# Nanobody design against UPF0235 protein OMAG_001070

An arginine on a loop, met by several binder side chains at once, marks the site where this nanobody sits on UPF0235 protein OMAG_001070 from Candidatus Omnitrophota. All structures and changes in binding described here are computational predictions, not experimental observations.

Target sequence, possibly one domain of the protein: MRIEIKVIPKSSRVLVSEENGILKVYVRDAPDKGKANKSVIELIAEKYNVSKNKVKIIRGETSRNKILEIEL

Starting nanobody: QVQLQESGGGLVAAGGSLRLSCAASGNTSNIHTMGWYRQAPGKERELVASIRRSGITNYADSVKGRFTISRDNAKNTVYLAMASLKPEDTAVYYCAASLYVLAGSEELLPSDVNYWGQGTQVTVSS

A model of the two together, with the target as the first chain:
């Protein structure tokens, strides 16, 4: 399954919210792309109740707009 | 909209047990975290326990080892099994539901709660 998300960096909270039909992923991390991407994978794995290795960023690894693949 | 209905409260002697239930109805597909808060007279509402859809749980230190939160995702129902009850556990217990998917390090805050139950009284006599 493939999903589109928008990453909101430097947030005071770490969570996923659906806003106006857009799946937004709030992360605390500064613009260190590795740390932000790790948080994204962890939150999306929690949302879909899968292990982290089932979640892969397939497009937009360095972008706030990402496409993820989730193995259900 | 989501409605939360608590049950199972009451009067119990110290050392006793109770089991609270909270059934969610309505548009429940986006509920991710559920939990229990309590409020004793003259005190602020405090988190007792929370459980994510995945089954990951958090507990207040004051109830660890005595209380167990569980959920049945198919029934949209959350449970709180309370054992070794103390007079200090006397409070109104509120079911809470959140639409947010919280990171494992994030506590369920009152500001994260989208839906509250009406509350059920638990009274523990000494």
């Amino acid at each position: 399954m493939r999903i589109e998300i928008k990453v909101i960096p430097k947030s005071s909270r770490v969570l996923v919210s659906e806003e106006n039909g857009i799946l937004k992923v709030y992360v605390r991390d500064a613009p260190d792309k590795g740390k932000a991407n790790k948080s994204v994978i962890e939150l999306i794995a929690e949302k879909y109740n899968v292990s982290k290795n089932k979640v892969k960023i397939i497009r937009g690894e360095t972008s706030r707009n990402k496409i993820l693949e989730i193995e259900l | 909209q989501v409605q939360l209905q608590e049950s199972g409260g009451g009067l119990v002697a110290a050392g006793g047990s109770l089991r609270l239930s909270c059934a969610a109805s309505g548009n429940t597909s986006n509920i991710h975290t559920m939990g229990w808060y309590r409020q004793a007279p003259g005190k602020e509402r405090e988190l007792v326990a929370s459980i994510r859809r995945s089954g990951i749980t958090n507990y207040a230190d004051s109830v660890k080892g005595r209380f167990t939160i569980s959920r049945d995702n198919a029934k949209n129902t959350v449970y709180l099994a309370m054992a070794s009850l103390k007079p200090e556990d006397t409070a109104v217990y509120y079911c809470a539901a959140s639409l947010y998917v919280l990171a494992g390090s994030e506590e369920l805050l009152p500001s994260d709660v989208n839906y509250w139950g009406q509350g059920t009284q638990v009274t523990v006599s000494s």

Numbering runs sequentially along each chain and follows no antibody scheme. The arginine is the target's Arg13, and the site extends from its loop along a strand (Leu15 to Ser17) and across to a helix bearing Glu46 and Lys47. In the starting design, the binder's CDR3 lies along the loop and strand, while CDR2 reaches Glu46. Each candidate is made from the best design so far and compared with it.

Candidate 1. With S54R in CDR2, predicted affinity increases. The binder's Ser54 offers just a hydrogen bond to the target's Glu46. Arginine packs against Glu46 and forms a salt bridge with it, packs against and hydrogen-bonds to Asn49, and reaches the backbone of Ala45 and Val50. A long, positive side chain with several hydrogen-bond donors appears well suited to this acidic helix end and the loop beyond it. The mutation is carried forward.

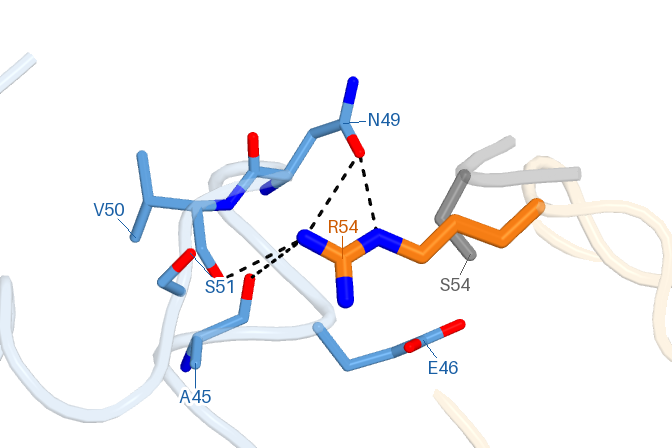
S54R beside the target's Ala45, Glu46, Asn49 and Val50, with the old side chain in gray, the new one in orange and target residues in blue. The close-ups each come from a single predicted structure, whose polar contacts are dashed; the discussion ignores those that don't recur across predictions.

Candidate 2. Y100K in CDR3 brings a large decrease in predicted affinity. The binder's Tyr100 rests on Leu15 and Ser17 of the target strand, whereas the lysine variant cannot be placed reliably on the target. A flexible, charged chain is probably a poor substitute for a broad ring against leucine. Tyr100 stays.

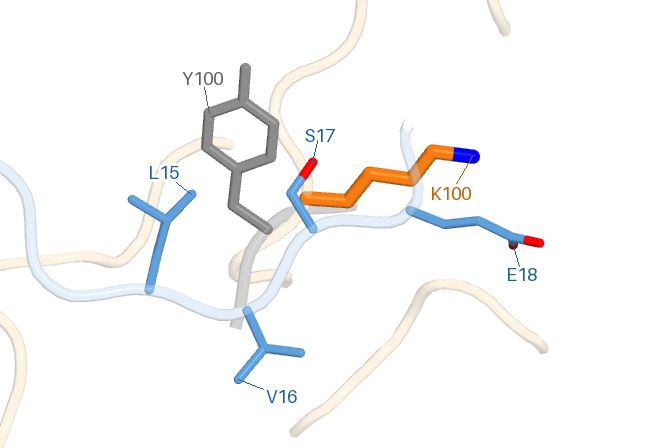
Y100K beside the target's Leu15, Val16, Ser17 and Glu18.

Candidate 3. When R54S and N58A are made together in CDR2, predicted affinity decreases. Binder position 54 falls back to one hydrogen bond with the target's Glu46, giving up the salt bridge and the contacts with Ala45, Asn49 and Val50. Position 58 has no stable contact as either residue. Undoing candidate 1 is the likely cause, although N58A is not tested alone. Neither mutation is kept.

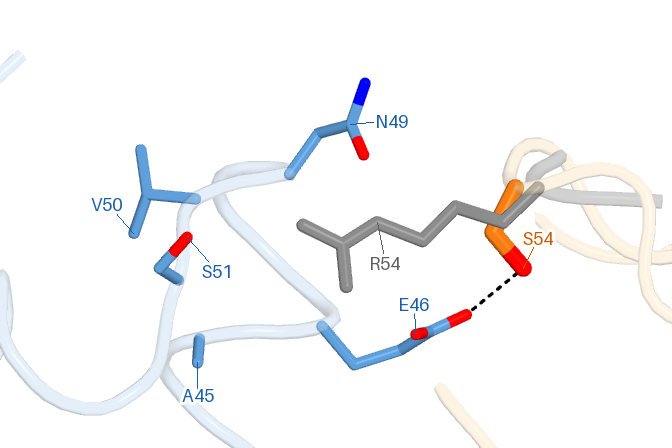
R54S beside the target's Ala45, Glu46, Asn49 and Val50.

Candidate 4. R52T in CDR2 decreases predicted affinity. The binder's Arg52 only grazes the target's Glu46, while threonine packs against it and forms a hydrogen bond. Arg54 also gains a backbone hydrogen bond to Glu46, but it loses its bond to the target's Asn49, and Tyr100 comes off the target's Leu15. These losses, or the removal of a positive charge near Glu46, may outweigh the local gain. Arg52 is retained.

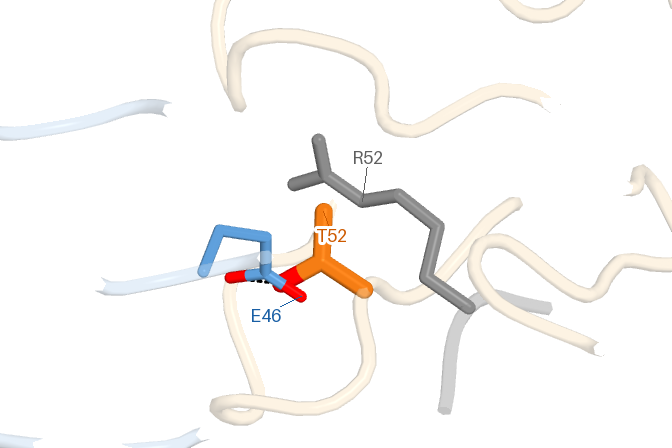
R52T beside the target's Glu46.

Candidate 5. R52Y and R53L in CDR2, combined with Y100S in CDR3, give a decrease in predicted affinity. The binder's two arginines lightly touch the target's Glu46 and Lys47, respectively, and their replacements make no lasting contact. Ser100 merely brushes the target's Leu15, Val16 and Ser17, where tyrosine packs on the strand. Losing the ring plausibly contributes, but the three effects cannot be separated. The set is discarded.

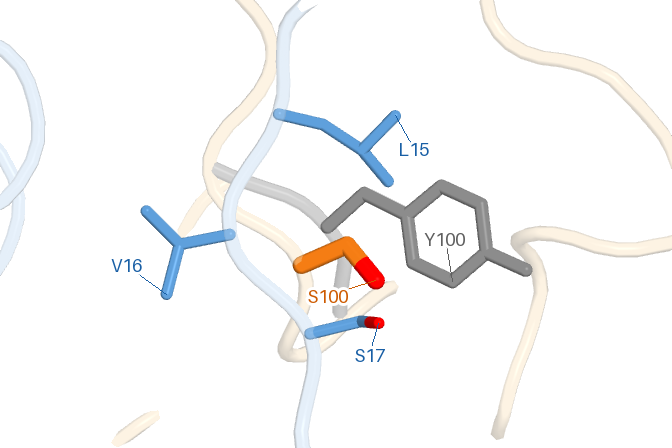
Y100S beside the target's Leu15, Val16 and Ser17.

Candidate 6. With R53K in CDR2 and A103R in CDR3, predicted affinity decreases sharply. The binder's Arg53 has only a slight contact with the target's Lys47, but Ala103 packs on the target's Val14 and pairs with it backbone to backbone. The variant has no dependable binding pose. A bulky arginine may crowd that close pairing, though R53K could share responsibility. Both are dropped.

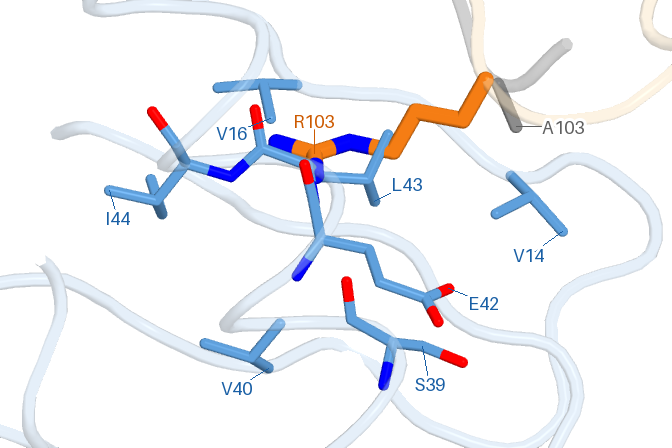
A103R, with the variant laid onto the earlier design's pose, near the target's Val14, Val16, Ser39 and Leu43.

Candidate 7. E106D in CDR3 produces a large decrease in predicted affinity. The binder's Glu106 forms salt bridges with the target's Arg13 and Arg28, packs against Arg13 and Val14, and hydrogen-bonds to the Val14 backbone. With aspartate, the position of the nanobody becomes uncertain. The charge is the same but the side chain is one carbon shorter, which suggests that reach and geometry are essential to serving all these partners. Glu106 stays.

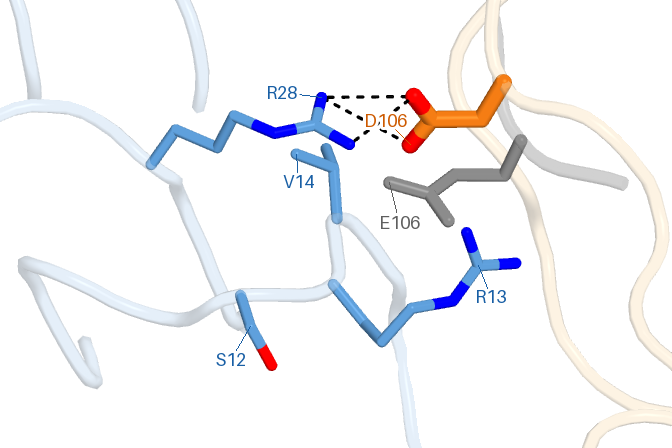
E106D beside the target's Ser12, Arg13, Val14 and Arg28.

Candidate 8. For I56R in CDR2 together with E107R in CDR3, predicted affinity increases. Binder position 56 makes no stable contact before or after. Position 107 keeps its hydrogen bond to the target's Arg13, which uses the binder's backbone and so can survive a charge reversal. The contacts do not explain the gain, and neither mutation can be credited alone. Both are carried forward.

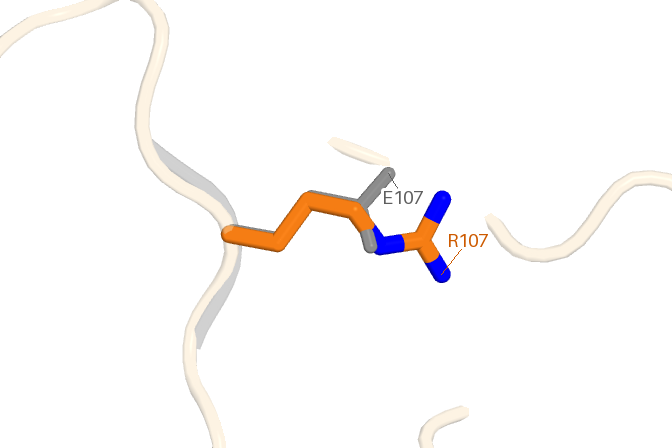
E107R, with no target residue close enough to be drawn.

Candidate 9. N114H in CDR3 increases predicted affinity. Neither asparagine nor histidine at this binder position holds a contact with the target. An indirect effect on the shape of CDR3 is possible, but the interface offers no explanation. His114 joins the best design so far.

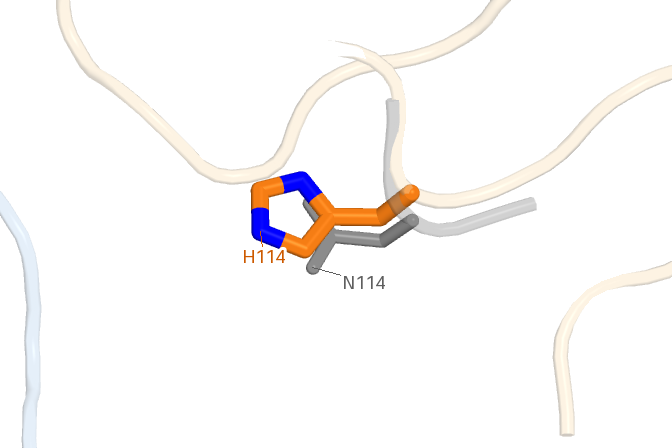
N114H, with no target residue close enough to be drawn.

Candidate 10. With G104S in CDR3, predicted affinity is essentially unchanged. Although it neighbors the binder's Ala103, position 104 has no lasting contact with the target as glycine or serine. The loop seems to tolerate a small side chain here without benefiting from it. The mutation is not adopted in this round.

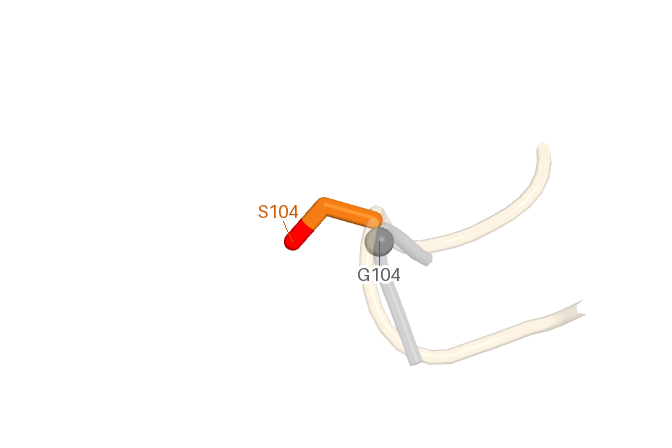
G104S, with no target residue close enough to be drawn.

Candidate 11. T33V in CDR1, paired with Y100K in CDR3, decreases predicted affinity steeply. The binder's Thr33 has no stable target contact to lose, while replacing Tyr100 removes the ring that lies on the target's Leu15 and Ser17. No reliable pose emerges. Y100K does as much alone in candidate 2, so the result says little about valine at 33. The pair is discarded.

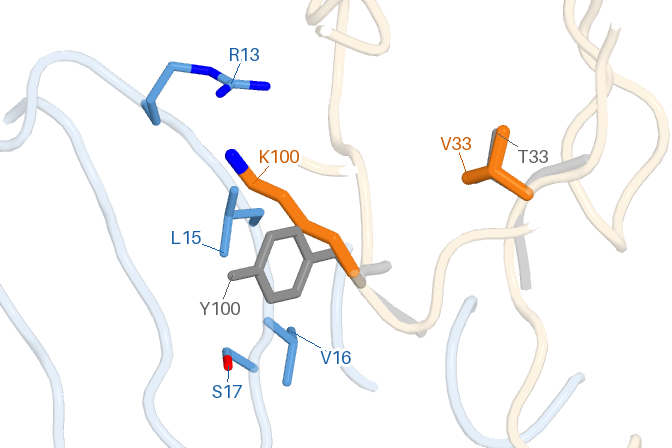
Y100K and T33V, with the variant laid onto the earlier design's pose, and the target's Arg13, Leu15, Val16 and Ser17.

Candidate 12. Y100K alone, now in the design carrying Arg56, Arg107 and His114, causes a large decrease in predicted affinity. Once more, tyrosine's packing on the target's Leu15 and Ser17 gives way to an uncertain pose. The gains made elsewhere in the binder apparently cannot compensate, and Tyr100 is kept.

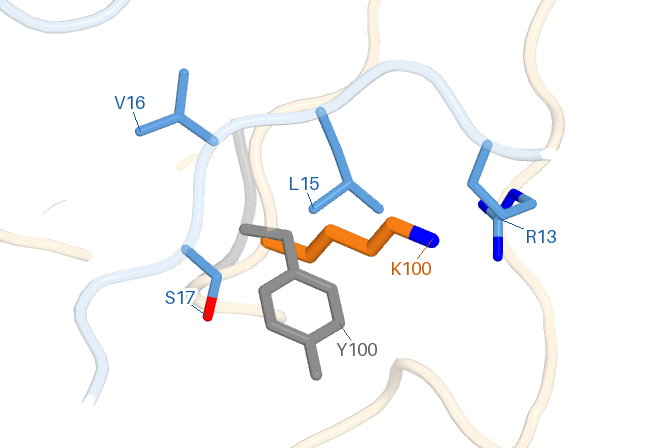
Y100K, with the variant laid onto the earlier design's pose, near the target's Arg13, Leu15, Val16 and Ser17.

Candidate 13. With Y100G in CDR3, predicted affinity decreases greatly. Glycine has no side chain to lay on the target's Leu15 and Ser17, and it only skims Val16. The binder's Arg53 gains a hydrogen bond to the backbone of the target's Lys47, which is not enough to offset the loss. Since glycine adds no charge, the missing ring is the likeliest common cause across the lysine, serine and glycine variants. The mutation is dropped.

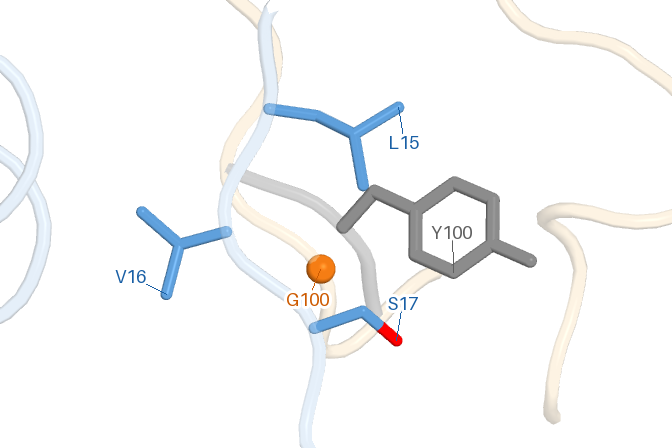
Y100G beside the target's Leu15, Val16 and Ser17.

Candidate 14. Combining R52Y in CDR2 with L109N and D112N in CDR3 leads to a large decrease in predicted affinity. Before the change, the binder's Leu109 packs against the target's Arg13, Asp112 forms a salt bridge with it, and Arg52 grazes the target's Glu46. The variant cannot be positioned with confidence. Taking both a nonpolar partner and a negative charge from Arg13 is a plausible cause, but no mutation is isolated. None is kept.

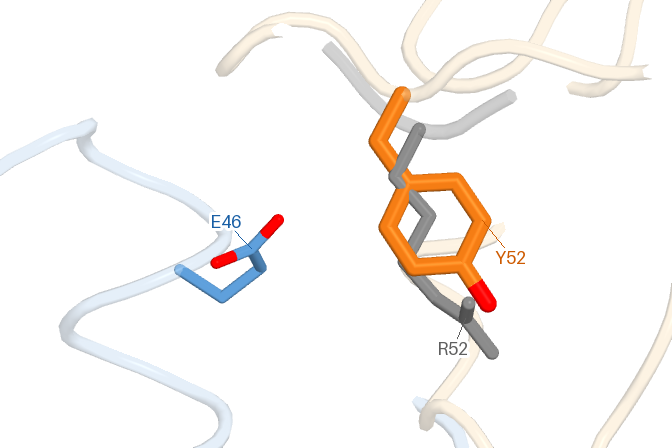
R52Y beside the target's Glu46.

Candidate 15. With V101L and D112Y in CDR3, predicted affinity decreases markedly. The binder's Val101 pairs backbone to backbone with the target's Val16 and packs against Val16, Glu46 and Lys47, bridging strand and helix. Leucine may be too long for that space, and tyrosine cannot replace the salt bridge from Asp112 to the target's Arg13. Either could account for the lack of a reliable pose. Both are discarded.

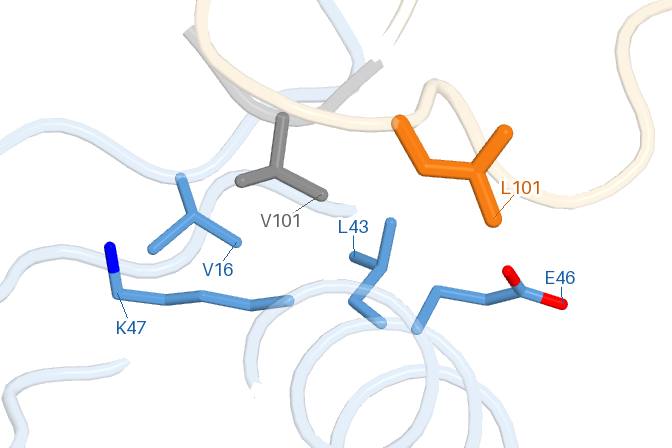
V101L beside the target's Val16, Leu43, Glu46 and Lys47.

Candidate 16. N58D in CDR2, together with L99T and G104S in CDR3, increases predicted affinity. Binder positions 58 and 104 still make no stable contact, and position 99 only brushes the target's Val16 as either residue. G104S is about neutral alone in candidate 10, which hints at the other two mutations or the combination, but the contacts reveal no reason. All three are carried forward.

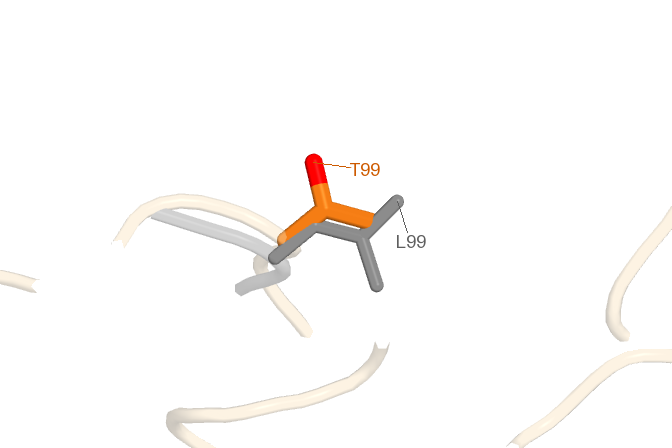
L99T, with no target residue close enough to be drawn.

The best design overall is candidate 16, which carries S54R, I56R, N58D, L99T, G104S, E107R and N114H. Its predicted affinity is far higher than that of the starting nanobody, and its interface is modelled with confidence.

Final sequence: QVQLQESGGGLVAAGGSLRLSCAASGNTSNIHTMGWYRQAPGKERELVASIRRRGRTDYADSVKGRFTISRDNAKNTVYLAMASLKPEDTAVYYCAASTYVLASSERLLPSDVHYWGQGTQVTVSS

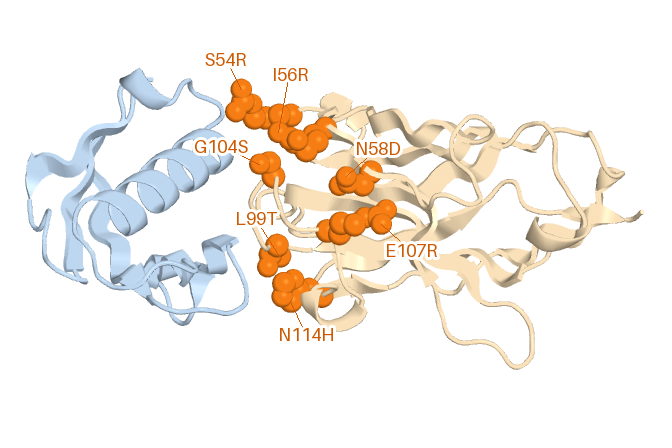
The whole final complex, with the target in pale blue, the binder in pale orange and side chains that differ from the start as orange spheres.

Against this target, the predictions favor a CDR3 that pairs with the target backbone at Val14 and Val16 through the compact binder residues Ala103 and Val101. Alongside these, the ring of Tyr100 covers the target's Leu15 and Ser17, and Leu102 adds nonpolar packing on Leu15. The target's Arg13 is best met by acidic and nonpolar side chains together: the binder's Glu106, which also reaches Arg28, plus Asp112 and Leu109. At the helix end, the predictions favor a long, positive side chain at binder position 54, where arginine in the final design engages the target's Glu46 and Asn49.

The clearest changes to avoid are shortening Glu106, removing the ring at 100 and replacing Arg52 with threonine. Enlarging 101 or 103 and stripping Arg13 of its partners also look unfavorable, though these are tested only in combinations. Mutations with little or no side-chain contact can still increase predicted affinity, but they give no clear chemical rule.